Mutating a minibinder against replication factor A3

The target was replication factor A3 from Tremellomycetes fungi, possibly a single domain of the protein. Its binding site lay along a largely hydrophobic helix near the C-terminus, together with the flanking loops and nearby strands.

Target sequence: MSRLGPEPRINSRLLSQFKGQTVRLTVKVVKLNGDTATVEASDGGPIGVVLPRDIHIEDPFVELIALVKDDLSVRALTNINLGKNIDMKAVDALVTLSNSSKGVGVLC

Starting minibinder, 66 residues: SEDSEYIKIAKKIMKRLAKKAGISSFDKLINLLDEGKEEKVKEYFKKNPYNFYLFYQLYKFLKAFQ

Modelled complex:
Amino acid sequence: MSRLGPEPRINSRLLSQFKGQTVRLTVKVVKLNGDTATVEASDGGPIGVVLPRDIHIEDPFVELIALVKDDLSVRALTNINLGKNIDMKAVDALVTLSNSSKGVGVLC
Amino acid sequence: SEDSEYIKIAKKIMKRLAKKAGISSFDKLINLLDEGKEEKVKEYFKKNPYNFYLFYQLYKFLKAFQ
């Protein structure tokens, strides 16, 4: 389903390359402040998140589909609650490989 | 080569995920996947299904080089 137009999986270091695009992020929730959050991407980098009213973060780890804004914060469009125990080194390896010249088109 | 480095990264992380699932035999898991027995491998990761997703994505990456 997502293969024909899957959102690219990125981390914080790649944000500037994806301004204006919708991306996939696996993140650890650090702080929730009502309609905003601070999260930590798979590379450890902090990301500011705008949370529309219909987005409900319930777990320490979530996957976001989000729009990258010009200031490199993101606006969340959907979330999937992932629970408590996500291996972020493994996630970051997937980010690295899927964005490599050899991984593009193989991993979505 | 660059391809060799990416393969090493993928294998290193897959072995890390297998170890967290309590599986010492990386080769056994690869053989099961090569035989199309994804559900058997998924059962090993039942306590953390997202780790199976990660493992399988890296497996697909490795197969793209064969």

All structures and binding outcomes here were computed, not measured.

The binder began with its first and fourth helices against the target. Its Tyr6, Ile13, Leu54, Gln57 and Phe61 covered the target helix from Ala90 to Leu97, while its Arg16 and Lys20 formed salt bridges with target Asp87. Each variant was made from, and compared with, the best design so far, called the baseline.

Mutating Leu58 to Phe pushed predicted binding upward. On the binder's fourth helix, leucine had only grazed target Leu97, whereas phenylalanine lay against target Ala93, Leu94 and Leu97. Binder Leu17 lost contact with target Ala90. The broader hydrophobic contact may have helped in this setting, although that did not show the position required a ring. This variant became the baseline.

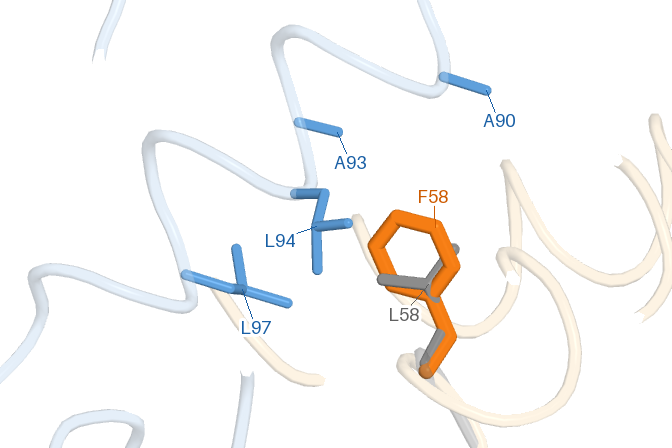
Leu58 to Phe near target Ala90, Ala93, Leu94 and Leu97, with the old side chain gray, the new one orange and target residues blue. These views use one predicted model apiece and draw its polar contacts as dashes; the discussion ignores those that don't recur across predictions.

For Phe65 to Tyr, the prediction was essentially unchanged binding. Both rings, at the end of the fourth helix, rested against target Lys102. The added hydroxyl gained no hydrogen bond to the target, and Phe65 was kept.

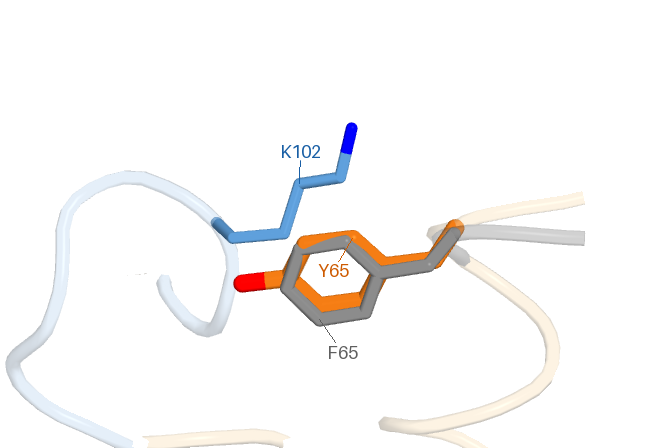
Phe65 to Tyr beside target Lys102.

The Lys20 to Leu variant was predicted to be affinity-reducing. Lysine on the first helix had formed a salt bridge with target Asp87, while leucine found no lasting contact. Binder Arg16 also stopped packing against target Asp87 and Lys89, although binder Tyr53 gained contact with target Leu94. Removing a positive charge beside the aspartate probably caused the decline, and Lys20 stayed.

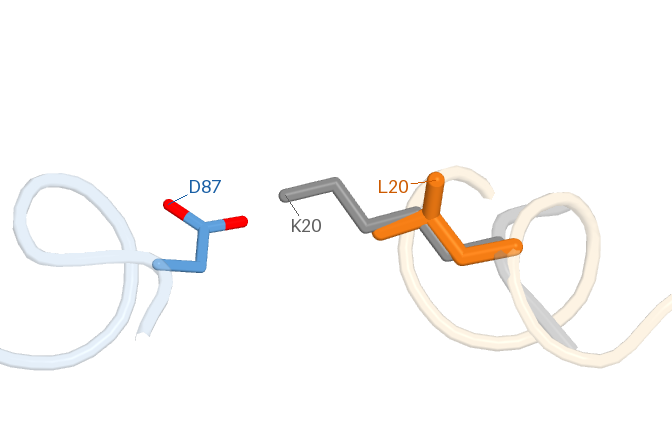
Lys20 to Leu beside target Asp87.

With Tyr50 mutated to His, affinity was expected to stay put. This fourth-helix tyrosine had hydrogen-bonded to target Thr26 and Glu63 and packed against Thr26, Leu82 and Ile86. Histidine gave up those bonds but touched target Met1, Leu82 and Ile86, while binder Leu17 reached target Asp87 and Ala90. Interface hydrogen bonds replace bonds to water, so their net value here may have been small. The baseline stood.

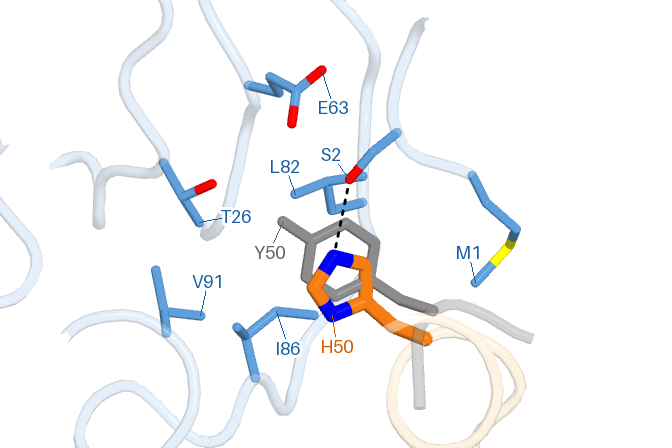
Tyr50 to His among target Met1, Thr26, Glu63, Leu82 and Ile86.

Benchmarked against the baseline, Tyr50 to Leu ranked about equally for predicted binding. Leucine touched target Met1 and Leu82 without the tyrosine's hydrogen bonds, and binder Tyr53 lost its bond to target Arg9. Modest packing seemed sufficient at this position, even without a ring, but the mutation was not adopted.

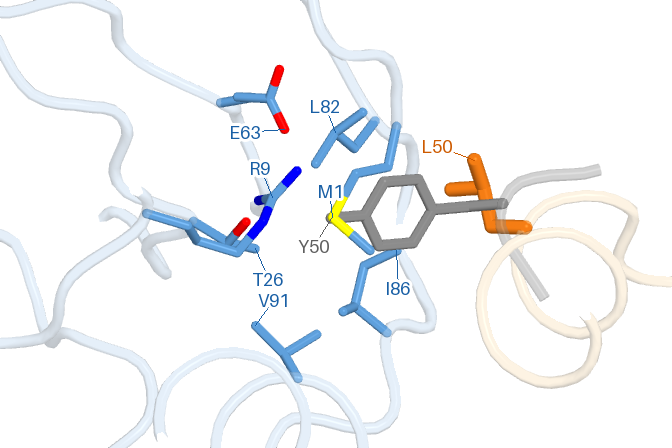
Tyr50 to Leu among target Met1, Arg9, Thr26, Glu63 and Leu82.

Relative to the baseline, Gln57 to Val sharply lowered predicted affinity. From the fourth helix, glutamine had lain against target Leu94 and hydrogen-bonded to the backbone of Cys108, the target's terminal residue. Valine did neither and touched target Leu107 instead. Its short, nonpolar side chain could not replace the amide, and its beta branching may also have suited the helix poorly. New contacts elsewhere, including binder Ala64 with target Val106, did not compensate, so Gln57 remained.

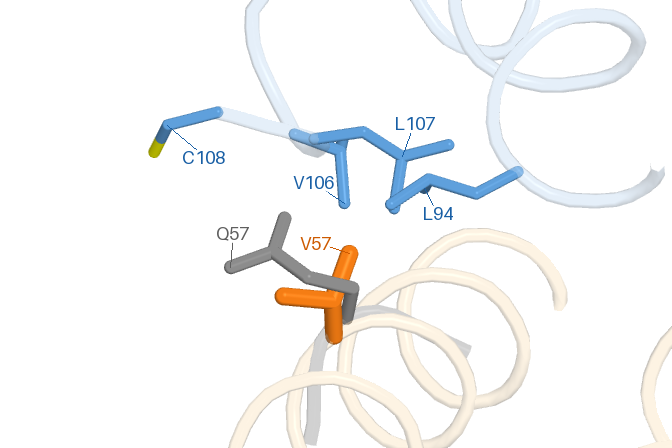
Gln57 to Val near target Leu94, Val106, Leu107 and Cys108.

Together, Ile9 to Leu and Asn51 to His moved predicted binding upward. On the first helix, Leu9 settled against target Ala93, which isoleucine had only brushed. On the fourth, Asn51 had lacked a stable partner, whereas histidine hydrogen-bonded to the backbone of target Asn85 and Asp87 and packed against Ile86 and Asp87. Binder Ile13, Leu17 and Lys20 gained packing too. A ring that also forms hydrogen bonds plausibly suited this target loop, but neither mutation could be credited alone. Both joined Phe58 in the baseline.

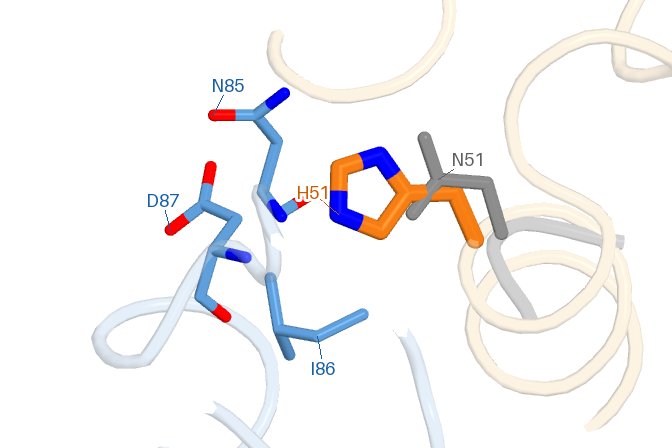
Asn51 to His beside target Asn85, Ile86 and Asp87.

The predicted call for Tyr6 to Glu was no real change in binding. Tyrosine on the first helix had covered target Thr96, Leu97 and Ser100, and glutamate retained only Leu97. Binder Leu9 picked up target Leu97 and binder Ala64 met target Val106, perhaps offsetting the loss. The baseline kept Tyr6.

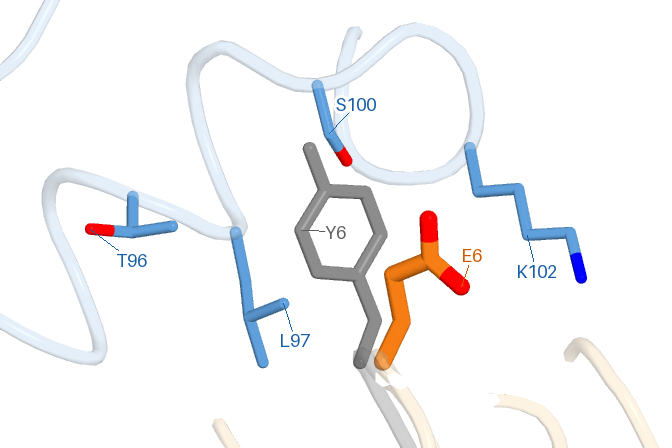
Tyr6 to Glu near target Thr96, Leu97, Ser100 and Lys102.

A variant combining Leu54 to Lys with Phe65 to Leu was predicted to be strongly affinity-reducing. Leu54 on the fourth helix had packed against target Val91. Lysine shifted to target Leu94 and brought its positive charge close to target Arg9, while binder His51 lost its contacts with target Asn85 and Ile86. Leu65 still touched target Lys102. Charge repulsion and disrupted packing around position 54 were the likelier causes, though that mutation was not tested alone. Both were discarded.

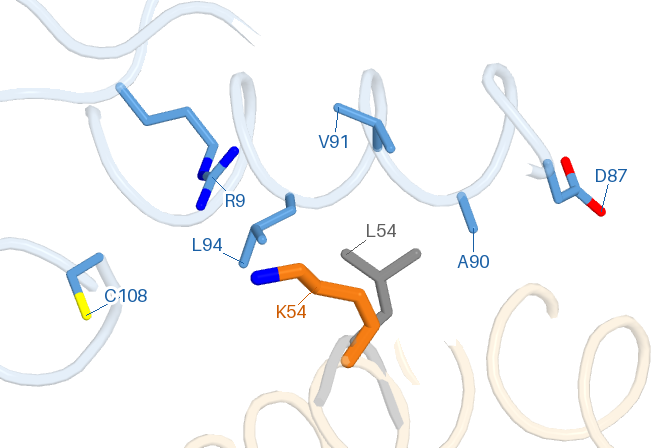
Leu54 to Lys among target Arg9, Val91 and Leu94.

When Tyr50 to His was paired with Ala64 to Lys, affinity was expected to hold steady. Histidine kept the packing against target Leu82 and Ile86 but lost the hydrogen bonds to Arg9, Thr26 and Glu63. Late in the fourth helix, lysine reached target Val106, where alanine had made no persistent contact. Position 50 again appeared tolerant, although gains and losses might have cancelled. Neither mutation was kept.

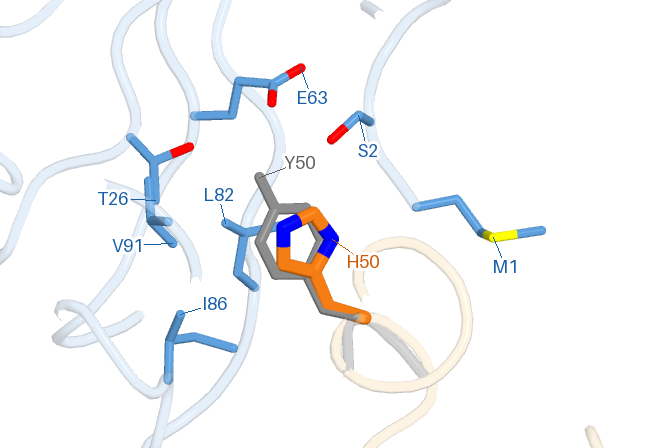
Tyr50 to His near target Thr26, Glu63, Leu82 and Ile86.

Against the baseline, His51 to Asn with Tyr53 to Phe ranked lower for predicted binding. Restoring asparagine removed the contacts with the target loop from Asn85 to Asp87. Phenylalanine, also on the fourth helix, packed against target Ser2, Arg9 and Leu94 but lacked tyrosine's hydrogen bonds to Arg9 and the Cys108 backbone. Either loss could have mattered, and both His51 and Tyr53 were retained.

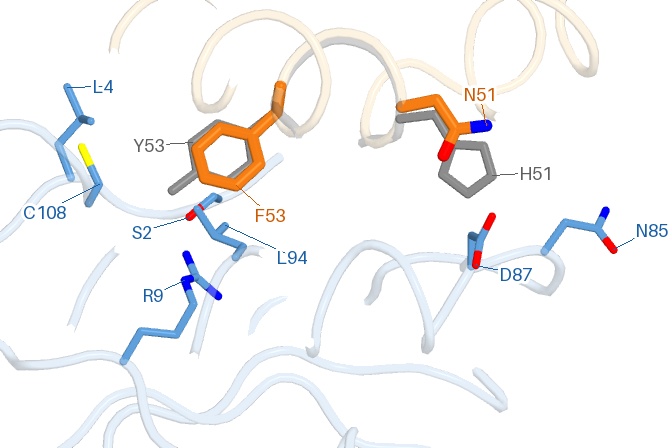
Tyr53 to Phe and His51 to Asn with target Arg9, Asn85, Asp87, Leu94 and Cys108.

Introducing Leu9 to Trp and His51 to Lys dropped predicted affinity far below the baseline. Tryptophan extended beyond target Ala93 to Thr96 and Leu97, but binder Ile13 lost contact with target Lys89 and Ala93. Lysine touched target Ile86 without histidine's backbone hydrogen bonds. The bulky ring may have displaced its neighbor, the lost bonds may have been costly, or both. The variant was set aside.

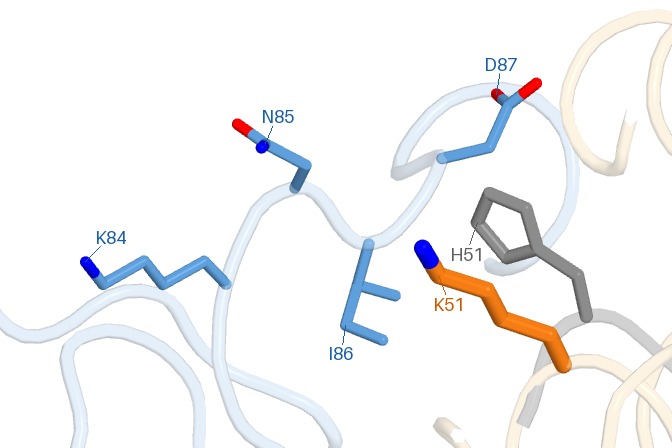
His51 to Lys beside target Lys84, Asn85, Ile86 and Asp87.

Phe58 to Asp with Lys60 to Trp basically left predicted binding where it was. Aspartate only skimmed target Leu94 and Leu97. Tryptophan, also on the fourth helix, gave up lysine's hydrogen bond to the target Val106 backbone and most of its contact with Leu107. Binder Leu9 gained packing against target Thr96 and Leu97, as did binder Leu54 against target Ala90, yet the contacts did not really explain why losing the previously helpful phenylalanine was tolerated. The baseline was unchanged.

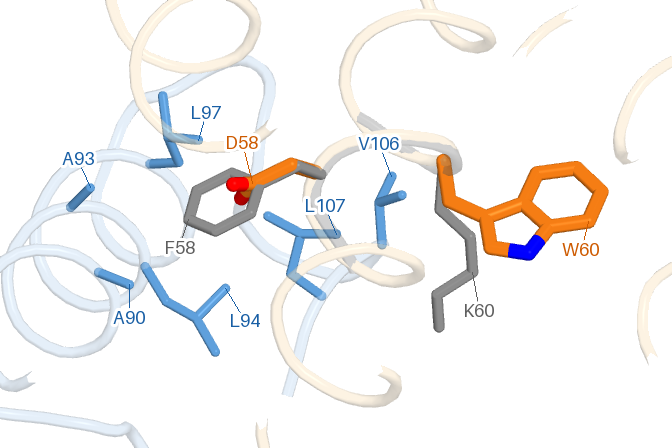
Phe58 to Asp and Lys60 to Trp with target Ala93, Leu94, Leu97, Val106 and Leu107.

For Tyr56 to Phe, the computed verdict was no appreciable effect on binding. Neither residue made steady contact with the target from this fourth-helix position, so the hydroxyl probably contributed little to the interface. Tyr56 stayed.

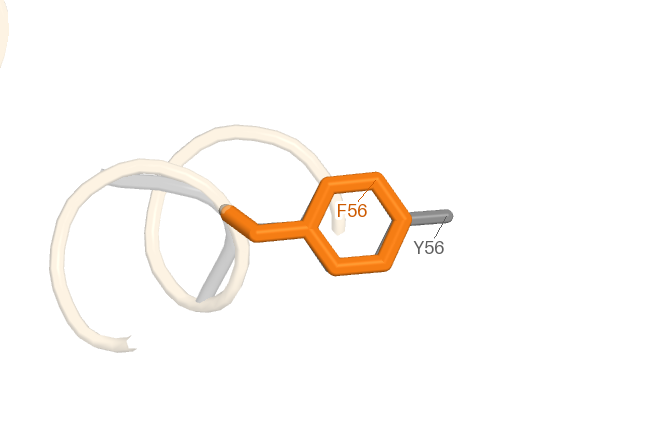
Tyr56 to Phe, with no target residue close enough to be drawn.

Phe65 to Thr was classed as affinity-neutral in the prediction. The small, polar threonine touched target Lys102 as the ring had, suggesting that this contact did not depend on an aromatic side chain. It was not carried forward.

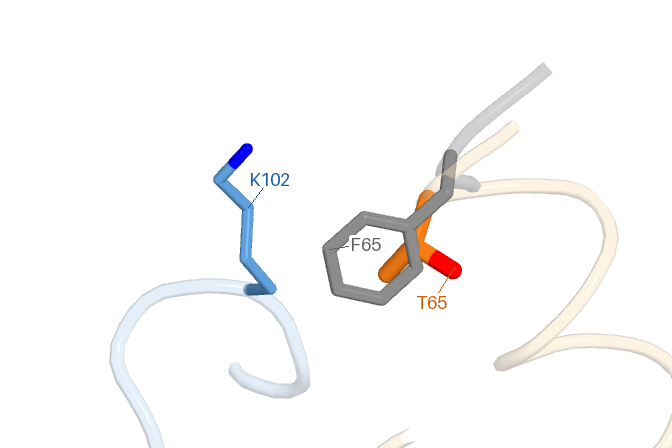
Phe65 to Thr beside target Lys102.

With Glu2 to Lys and Ala64 to Ser, affinity was expected to remain about the same. Position 2, at the start of the first helix, had no stable target contact with either charge. Ser64 gained packing against target Val106 and a backbone hydrogen bond to target Lys102, but these brought no evident benefit. Neither mutation entered the baseline.

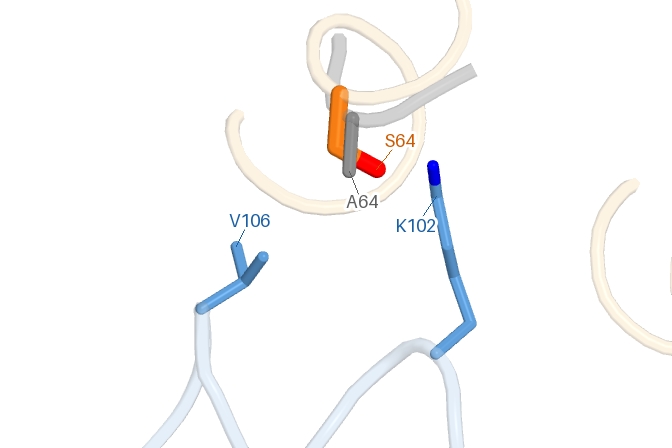
Ala64 to Ser near target Lys102 and Val106.

Compared with the baseline, Tyr50 to Asn with Phe65 to Gln ranked about level for predicted binding. Asparagine traded the tyrosine's contacts for a hydrogen bond to the target Leu82 backbone and packing against Met1 and Ile86. Glutamine scarcely reached target Lys102, which instead formed a salt bridge with binder Asp3. Both mutated positions again seemed permissive, and the baseline stood.

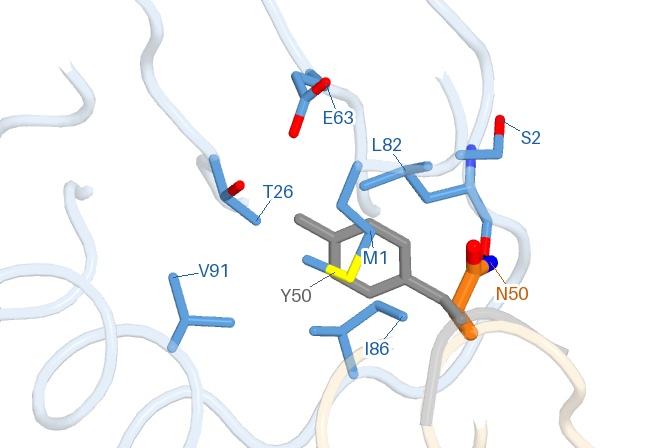
Tyr50 to Asn among target Met1, Thr26, Glu63, Leu82 and Ile86.

The best design overall carried Ile9 to Leu, Asn51 to His and Leu58 to Phe. It ranked far above the starting design for predicted binding, and its interface was modelled with confidence.

Final sequence: SEDSEYIKLAKKIMKRLAKKAGISSFDKLINLLDEGKEEKVKEYFKKNPYHFYLFYQFYKFLKAFQ

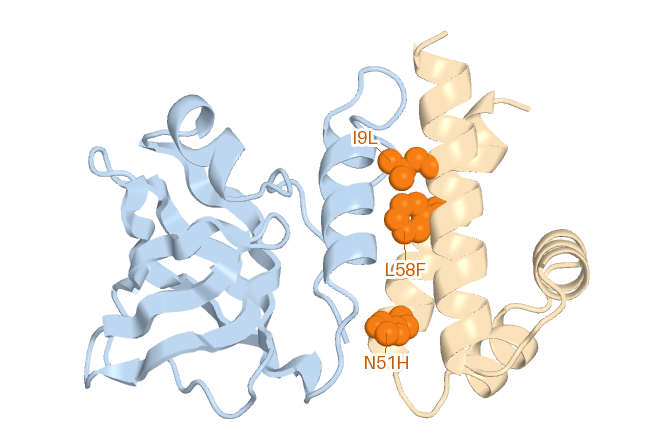
The final complex, with the target pale blue, the binder pale orange and side chains that differ from the start as orange spheres.

Overall, the predictions favored a hydrophobic face against the target helix, supplied by binder Leu9, Ile13, Leu54, Phe58 and Phe61, with polar contacts to the loops at either end. Phenylalanine outperformed leucine at 58, although aspartate was tolerated there alongside Trp60, and positions 13 and 61 were never varied. Single mutations supported a positive side chain at binder position 20, facing target Asp87, and especially a long, hydrogen-bonding glutamine at 57, reaching target Cys108. Paired mutations pointed less directly to histidine at 51 for the target loop's backbone, tyrosine at 53 for target Arg9 and Cys108, and an uncharged, hydrophobic residue at 54.

Binder positions 50 and 65 accepted varied chemistry without predicted gain, and the changes tried at 2, 6, 56 and 64 made little difference. The predictions argued against leucine at 20 and valine at 57 and, with the blame less certain, against a positive charge at 54 near target Arg9 or a bulky tryptophan at 9 combined with lysine at 51.